Interviewer: The target is a blue (type 1) copper domain-containing protein from Pseudomonadota.

Target sequence: MLFFIFHNFAKKTMKKVILFVVSLMLATSLAYAKKPHGPKAIEVKVSVGTQDGKMQFIPNNLTFKRGNYYKLVITNPSSVDHYFTSDALATHVFTRKVEVMDSKGETIAEIHGSIHDMELKPGVSVAWYFFPMTKGKNLKLYCHKKGHEAHGMVGTIDIVGSLK

Starting antibody Fv: VH: QVQLVQSGAEVKKPGASVKVSCKAFGYTFTDNWIHWVRQAPGQGLEWVGWINPQNGNTNYAQKFQGRVTMTRDTSISTAYMELSRLRSDDTAVYYCARSDITYLALDIWGQGTMVTVSS VL: DIQMTQSPSSVSASVGDRVTIACRASESLNNQLNWYQQRPGKAPQLLIYAASTLQSGVPSRFSGSGSGTDFTLTINSLQPEDFATYYCQQGLSLLLTFGGGTKLEIK

This is the structural model for those sequences.
Amino acid sequence: MLFFIFHNFAKKTMKKVILFVVSLMLATSLAYAKKPHGPKAIEVKVSVGTQDGKMQFIPNNLTFKRGNYYKLVITNPSSVDHYFTSDALATHVFTRKVEVMDSKGETIAEIHGSIHDMELKPGVSVAWYFFPMTKGKNLKLYCHKKGHEAHGMVGTIDIVGSLK
Amino acid sequence: QVQLVQSGAEVKKPGASVKVSCKAFGYTFTDNWIHWVRQAPGQGLEWVGWINPQNGNTNYAQKFQGRVTMTRDTSISTAYMELSRLRSDDTAVYYCARSDITYLALDIWGQGTMVTVSS
Amino acid sequence: DIQMTQSPSSVSASVGDRVTIACRASESLNNQLNWYQQRPGKAPQLLIYAASTLQSGVPSRFSGSGSGTDFTLTINSLQPEDFATYYCQQGLSLLLTFGGGTKLEIK
């Protein structure tokens, strides 16, 4: 919604005021959009499935260290729906947010709360922002799409302690 | 009792299209994927593509991309493969086969449909 | 794509012989390899799945072995009905690929 304040003054003077207000709003929007949104996260990437049709996590082992802030980017490069499912990861971290991205990398949804299970359609990426809280070894990761776990679509997650 | 029954032989001219049907019996059609595999006379097996009957998603071998369309009608447990712009080297027996997900084994095959493309 | 190489392309053998057919994959399949028998004029039939598991109804003279990239189909005590072409197929990727086939001819 554009805010208009109209004067019965000269047409050029009113256009200058409107232009200034619109420019100020655009400048504040641009500045707000460019501001960092907190500490920089360590980016970790994983795919669910492969472009050549394998039902696998790549990599199938993930390690997170307590004291760090992570951005786990999960991408489905395949033509098949896949899940990223880990009840254990969900309960061992504090989730800040999950961003859903389209094929162009644009954020199209943001989810807040604890996430145990995500189904990614072909070409979809999500970014899971979290702080590891609880140590755990060999935490289960799997795809629960019918038959995929039995096929071997499994992985493990370790959450390790802080360095001394 | 589990079987796949295909439509009958077809004779086509170059440039035409053909649509082969594959009807499933004795199992829940949407539980398994349907693959199409062809075999030219005296040749080996060539994978054409798959369809997931549950959602209609497909993937085609690169060789057939742009010429093949796979569809299904879940109300009659039937899969279809349509091949367009036919050439003489498309002459083959076309099979449908179902796969499990765990082993990707083609455990049930249709009887095959001979498609002959001749001028 | 995962490439599948079969050898030999053909073999002649007598009834009662032991025949071995090889299949090699361009990458590790673990045990995700399937074998098919195709008799002349018939559709292929699943023979062995997961490298070594016989499909229901398959005679015990058939066996499969191997893992990783190298796989073998063995027919012990060859019978006249075993005259057929045999194909391997990788089951690791949904983009299925077959070996070129091995034609078994009975002397």

All structures and binding outcomes here are computed predictions, with no experimental measurement behind them.

Numbering sequentially along the heavy chain (HC), light chain (LC) and target, true or false: LC p.Gln32Leu is predicted to cost some binding.

Designer: False; it gains predicted binding. LC Gln32, in CDR-L1, hydrogen-bonds to the backbone of target His151, whereas leucine only grazes that residue. Losing a hydrogen bond doesn't explain the gain, but this becomes the working design.

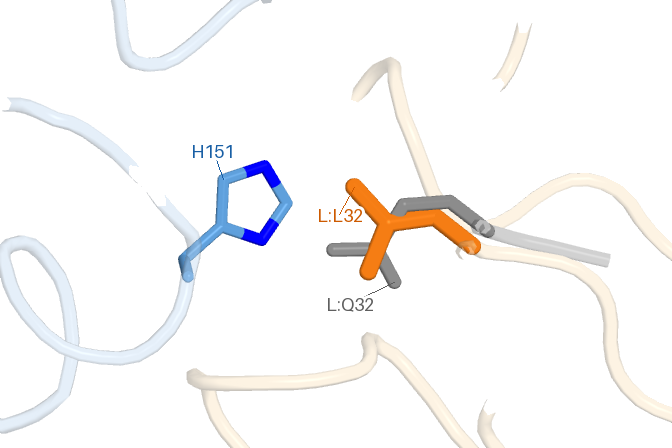
LC p.Gln32Leu beside target His151, with the old side chain gray, the new one orange and the target blue. In every panel, a dashed line is a polar contact in that particular model; some don't hold up in repeat predictions, and the text doesn't count them.

Interviewer: Does HC p.Trp33Val + HC p.Trp50Thr do anything to modeled binding?

Designer: Yes, it weakens it greatly. These tryptophans, in CDR-H1 and CDR-H2, both rest against target Val80, and without them the antibody has no reliable placement. Small side chains probably cannot cover that hydrophobic loop residue, though neither replacement is tested alone.

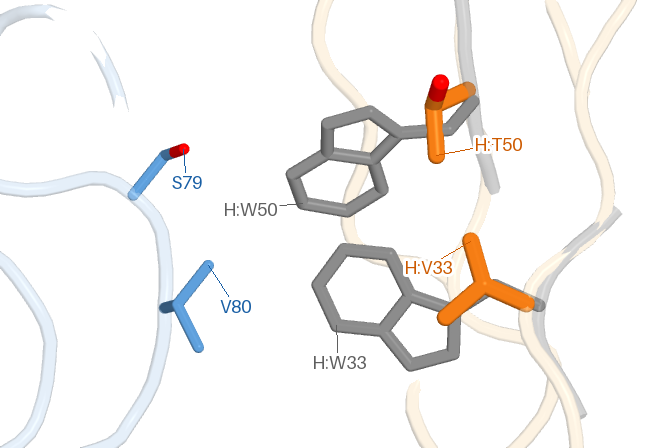
HC p.Trp33Val + HC p.Trp50Thr, overlaid on the earlier pose near target Ser79 and Val80.

Interviewer: What's the predicted effect of LC p.Leu32Asn + LC p.Ser93Phe + LC p.Leu94Ile?

Designer: Negative, strongly so. In the working design, LC Leu32 brushes target His151. In CDR-L3, LC Ser93 hydrogen-bonds to the backbone of target Asp52, and LC Leu94 pairs backbone to backbone with target Gly53. The variant doesn't dock convincingly. Phenylalanine lacks serine's hydroxyl, and isoleucine's branching may disturb the pairing, but the blame can't be divided.

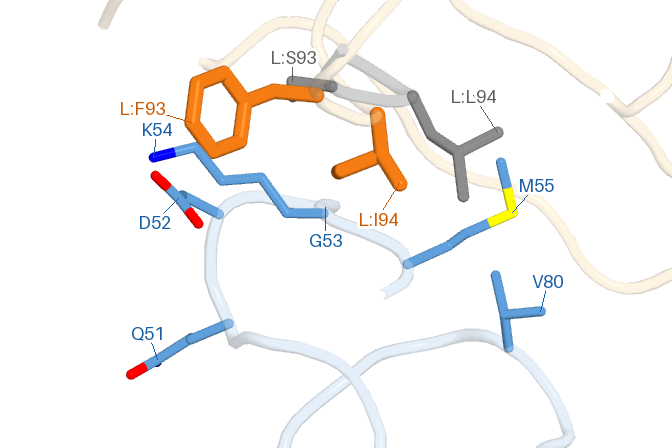
LC p.Ser93Phe + LC p.Leu94Ile, overlaid on the earlier pose beside target Gln51 through Met55 and Val80.

Interviewer: Does HC p.Ile101Val show enhanced predicted affinity over the working design?

Designer: No, sharply diminished. HC Ile101, in CDR-H3, lies against target Met55, Lys146 and Gly147. Valine is just one carbon smaller and may fill that space less well, but its complex is too uncertain to show which contacts suffer.

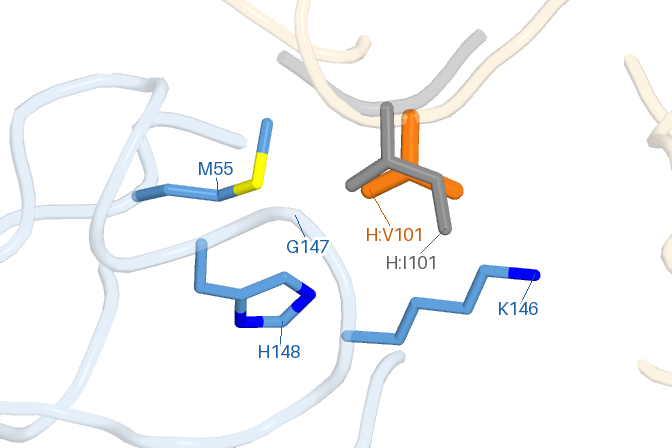
HC p.Ile101Val among target Met55, Lys146, Gly147 and His148.

Interviewer: True or false: HC p.Asn59Ser + LC p.Glu27Trp would cost binding in the model.

Designer: True, a great deal is lost. HC Asn59 hydrogen-bonds to target Ser79, and LC Glu27 forms a salt bridge with target Lys54. The variant yields no trustworthy complex. Tryptophan cannot pair with lysine's charge, and serine has less reach than asparagine, so either could contribute.

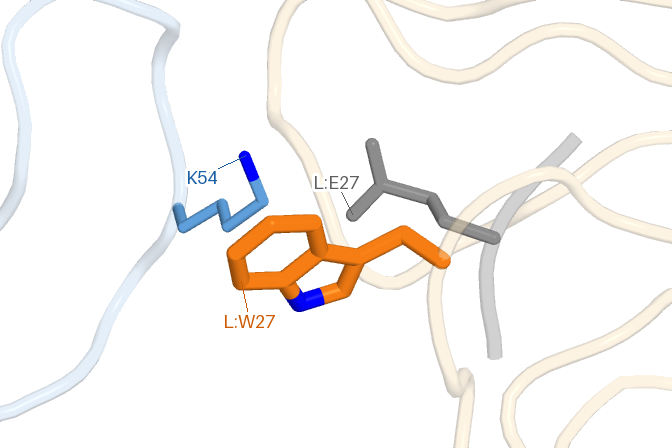
LC p.Glu27Trp next to target Lys54.

Interviewer: Is HC p.Asp31Tyr expected to affect binding at all?

Designer: Yes, it weakens predicted binding severely. HC Asp31, in CDR-H1, only skims target Lys146, yet tyrosine leaves the binding mode unresolved. So slight a contact explains little, although losing a negative charge near lysine, or adding a bulky ring, might matter.

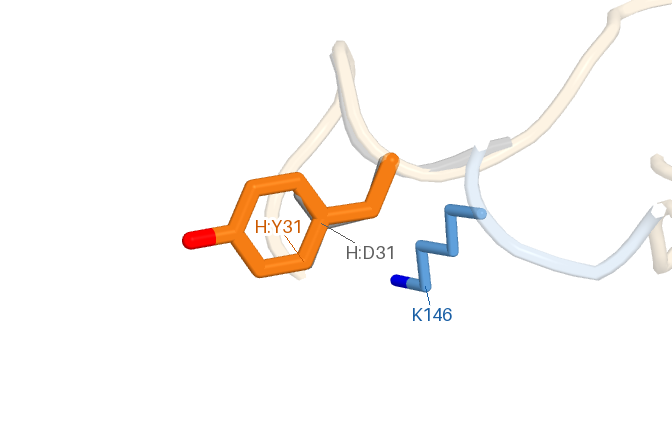
HC p.Asp31Tyr, superimposed on the earlier pose near target Lys146.

Interviewer: How does HC p.Ile101Gly affect computed binding?

Designer: Negatively, by a wide margin. Glycine removes the side chain that meets target Met55, Lys146 and Gly147, and no dependable arrangement emerges. As with valine, trimming it without offering another interaction seems costly. Glycine may also loosen the loop.

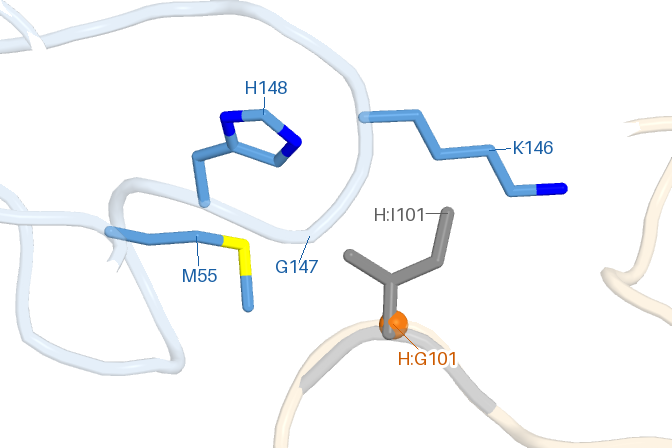
HC p.Ile101Gly, superimposed on the earlier pose among target Met55, Lys146, Gly147 and His148.

Interviewer: Does HC p.Trp33Phe + HC p.Ile101Leu + HC p.Thr102Glu enhance predicted affinity?

Designer: No, it's comparable, so the working design stays. HC Phe33 still covers target Val80, and HC Trp50 adds contact with target Ser79. HC Leu101 shifts its packing to target His148 and makes a backbone hydrogen bond to target His151. HC Glu102 keeps threonine's contact with target Ala150 and its backbone bond to target His151. The interactions seem largely preserved or exchanged.

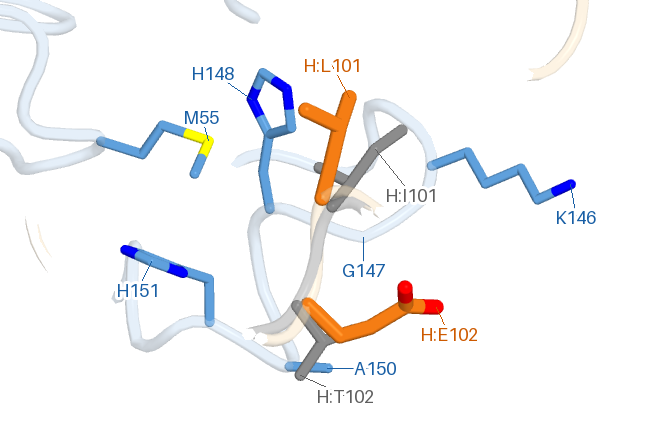
HC p.Ile101Leu + HC p.Thr102Glu with target Met55, Lys146 through His148, Ala150 and His151.

Interviewer: True or false: HC p.Asn52Asp + HC p.Ser99Gly + HC p.Ile101Thr would reduce modeled binding.

Designer: False; it gains binding in the model, and all three enter the working design. HC Thr101 trades isoleucine's packing for a hydrogen bond to the backbone of target Lys146. The HC Asp31 backbone also bonds to that lysine, and HC Thr102 to the backbone of target Gly147. A hydroxyl plausibly suits this loop's available backbone. HC positions 52 and 99 have no persistent target contact before or after, but could help indirectly, so threonine can't take sole credit.

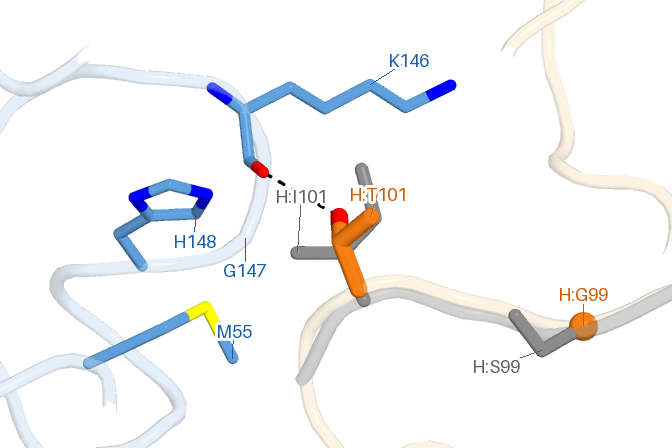
HC p.Ser99Gly + HC p.Ile101Thr with target Met55, Lys146, Gly147 and His148.

Interviewer: Does HC p.Leu104Ile + LC p.Leu95Val do anything to predicted binding?

Designer: Not really, it's neutral and isn't kept. HC Ile104, in CDR-H3, sits against target Met55 and His151 as leucine does, while the shorter LC Val95 scarcely reaches target Asp52. HC Asn55 and HC Asn57 gain hydrogen bonds to target Asp81, but HC Asn59 loses its bond to target Ser79, and LC Leu94 its packing against target Val80. These changes may cancel.

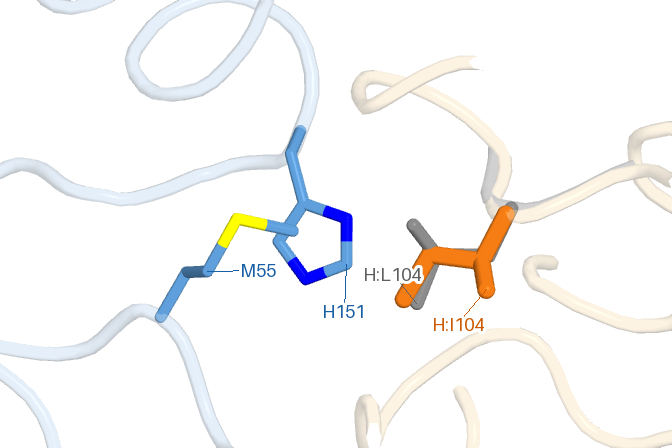
HC p.Leu104Ile beside target Met55 and His151.

Interviewer: What's the computed effect of HC p.Thr101Gln?

Designer: Neutral, so threonine stays. Glutamine leans against target Lys146 instead of hydrogen-bonding to its backbone, and HC Leu104 loses its packing with target His151. Threonine's bond therefore looks dispensable here, perhaps because a longer side chain compensates through contact.

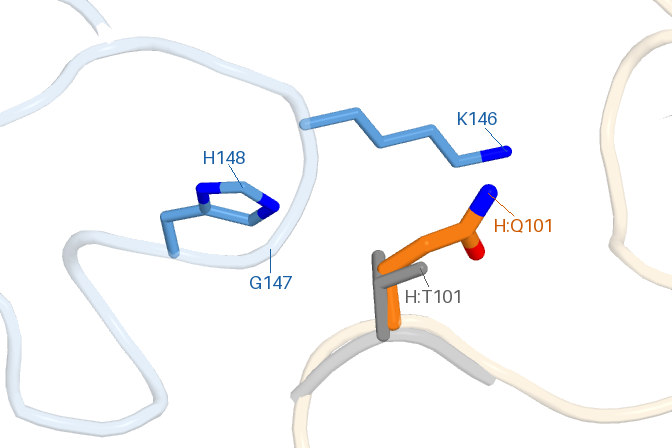
HC p.Thr101Gln near target Lys146, Gly147 and His148.

Interviewer: Does HC p.Trp33Phe + HC p.Ala105Leu show higher predicted affinity than the working design?

Designer: Yes, enhanced, and both are carried forward. HC Phe33 covers target Val80 as tryptophan does, and HC position 105 has no lasting target contact either way. HC Asn59 loses its hydrogen bond to target Ser79, while target His151 loses packing from LC Leu32 and a backbone bond from LC Leu92. The contacts don't account for the improvement. HC Leu105 might support CDR-H3 internally, but that is conjecture.

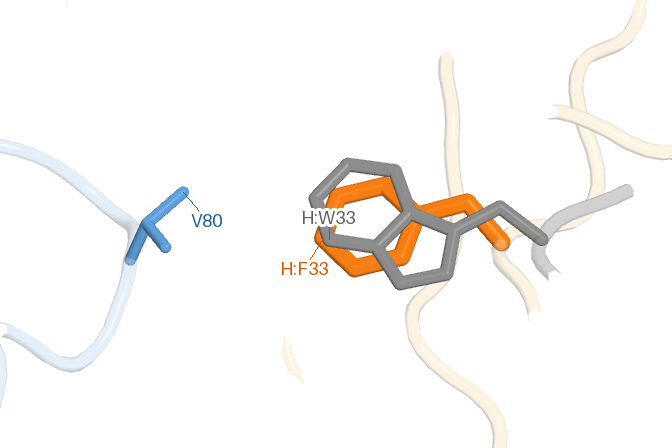
HC p.Trp33Phe beside target Val80.

Interviewer: True or false: HC p.Thr102Ala + HC p.Leu105Ala + LC p.Leu32Arg is expected to cost binding.

Designer: True, predicted binding falls, despite added contacts. Where LC Leu32 grazes target His151, arginine presses against it and hydrogen-bonds to the backbones of target Ala150 and His151. HC Asn57 gains a bond to target Asp81, and HC Thr101 engages target Gly147 and His151. HC Ala102 retains threonine's packing and backbone bond, and HC position 105 still has no steady contact. Burying arginine's charge or undoing HC Leu105 might be responsible; the contacts don't say.

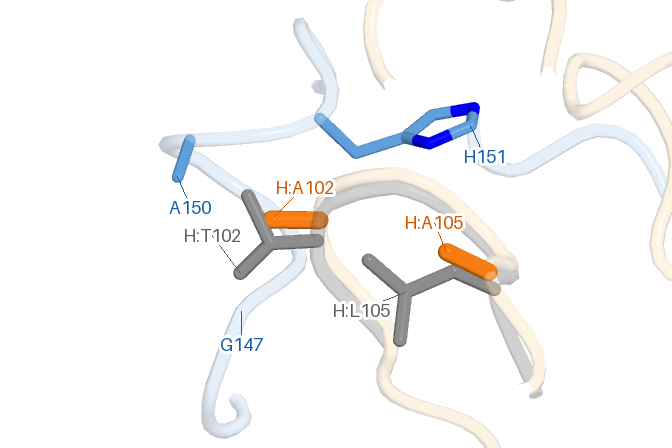
HC p.Thr102Ala + HC p.Leu105Ala with target Gly147, Ala150 and His151.

Interviewer: Does HC p.Asn32Glu + HC p.Thr58Asn + HC p.Leu104Val change modeled binding at all?

Designer: Not really, and the working design stands. HC Glu32 turns a glancing contact with target Lys146 into a salt bridge, while HC position 58 still only brushes target Ser79. HC Val104 largely withdraws from target Met55 and His151. HC Thr101 now meets that methionine, and HC Asn57 bonds to target Asp81. The gains may offset valine's poorer reach.

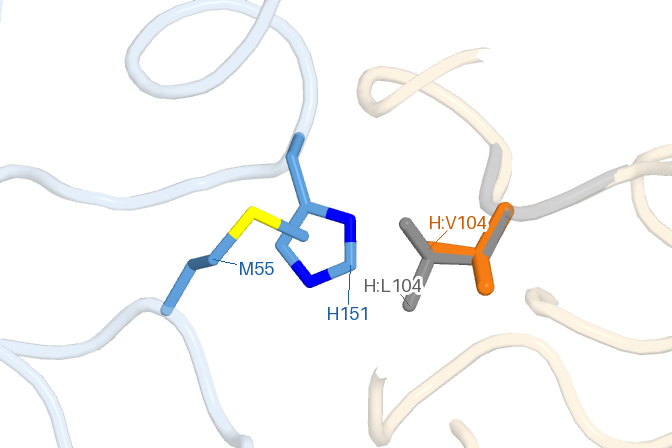
HC p.Leu104Val near target Met55 and His151.

Interviewer: What does HC p.Leu104Trp do to predicted binding?

Designer: The effect is negative, and large. Tryptophan keeps leucine's contact with target Met55 but loses target His151. The LC Gly91 backbone gains a bond to that histidine, yet HC Asp31 loses its bond to target Lys146, and LC Leu94 comes away from target Met55. The ring is probably too large and displaces its neighbors.

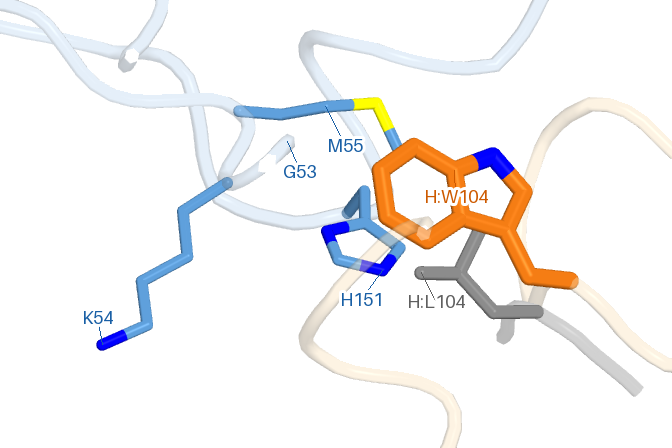
HC p.Leu104Trp with target Gly53, Lys54, Met55 and His151.

Interviewer: Does HC p.Asn57His + HC p.Thr102His show enhanced computed affinity?

Designer: No, diminished. HC Asn57, in CDR-H2, skims target Ser79, Asp81 and Pro122; histidine skims only the serine and aspartate. HC His102 keeps threonine's contacts with target Ala150 and His151 and adds a hydrogen bond to that alanine's backbone. Nothing there clearly explains the decline.

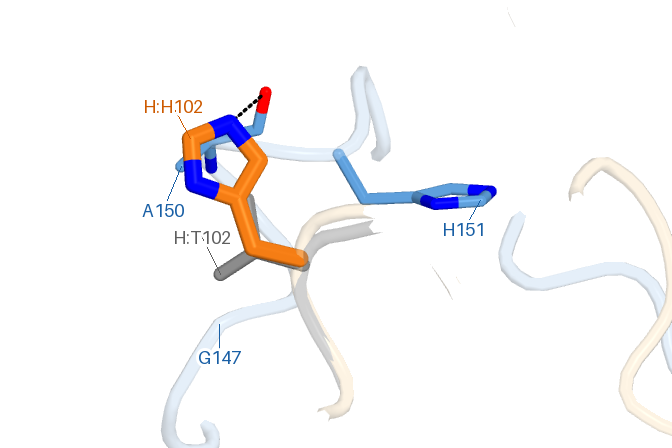
HC p.Thr102His beside target Gly147, Ala150 and His151.

Interviewer: Which design ranks highest overall?

Designer: The one carrying HC p.Trp33Phe + HC p.Asn52Asp + HC p.Ser99Gly + HC p.Ile101Thr + HC p.Ala105Leu + LC p.Gln32Leu. Its predicted binding is far better than the starting antibody's, and its interface is modeled with confidence.

Its sequence: VH: QVQLVQSGAEVKKPGASVKVSCKAFGYTFTDNFIHWVRQAPGQGLEWVGWIDPQNGNTNYAQKFQGRVTMTRDTSISTAYMELSRLRSDDTAVYYCARGDTTYLLLDIWGQGTMVTVSS VL: DIQMTQSPSSVSASVGDRVTIACRASESLNNLLNWYQQRPGKAPQLLIYAASTLQSGVPSRFSGSGSGTDFTLTINSLQPEDFATYYCQQGLSLLLTFGGGTKLEIK

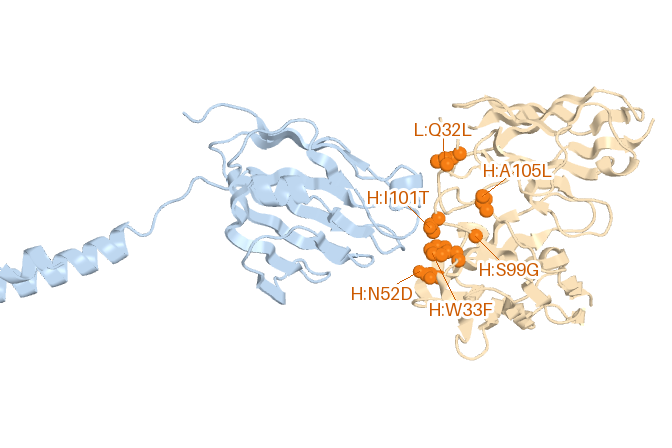
The whole final complex, with the target pale blue, the binder pale orange and side chains that differ from the start as orange spheres.

Interviewer: What does this target want from a binder?

Designer: The predictions favor aromatic cover for target Val80 from HC positions 33 and 50, with phenylalanine sufficient at 33. They favor a medium aliphatic side chain at HC 104 against target Met55 and His151. At HC 101, threonine or glutamine suits the target Lys146 loop, at least alongside HC Asp52 and HC Gly99, while HC Thr102 meets the helix at target Ala150 and His151. Leucine is preferred at LC 32 and, together with HC Phe33, at HC 105, for unclear reasons.

Along the target loop from Asp52 to Met55, they favor keeping the LC Glu27 salt bridge, the LC Ser93 hydroxyl and the LC Leu94 backbone pairing. They disfavor shrinking both aromatics to small residues, trimming HC Ile101 to valine or glycine, and placing tyrosine at HC 31 or tryptophan at HC 104. Extra hydrogen bonds alone are no assurance of better predicted binding.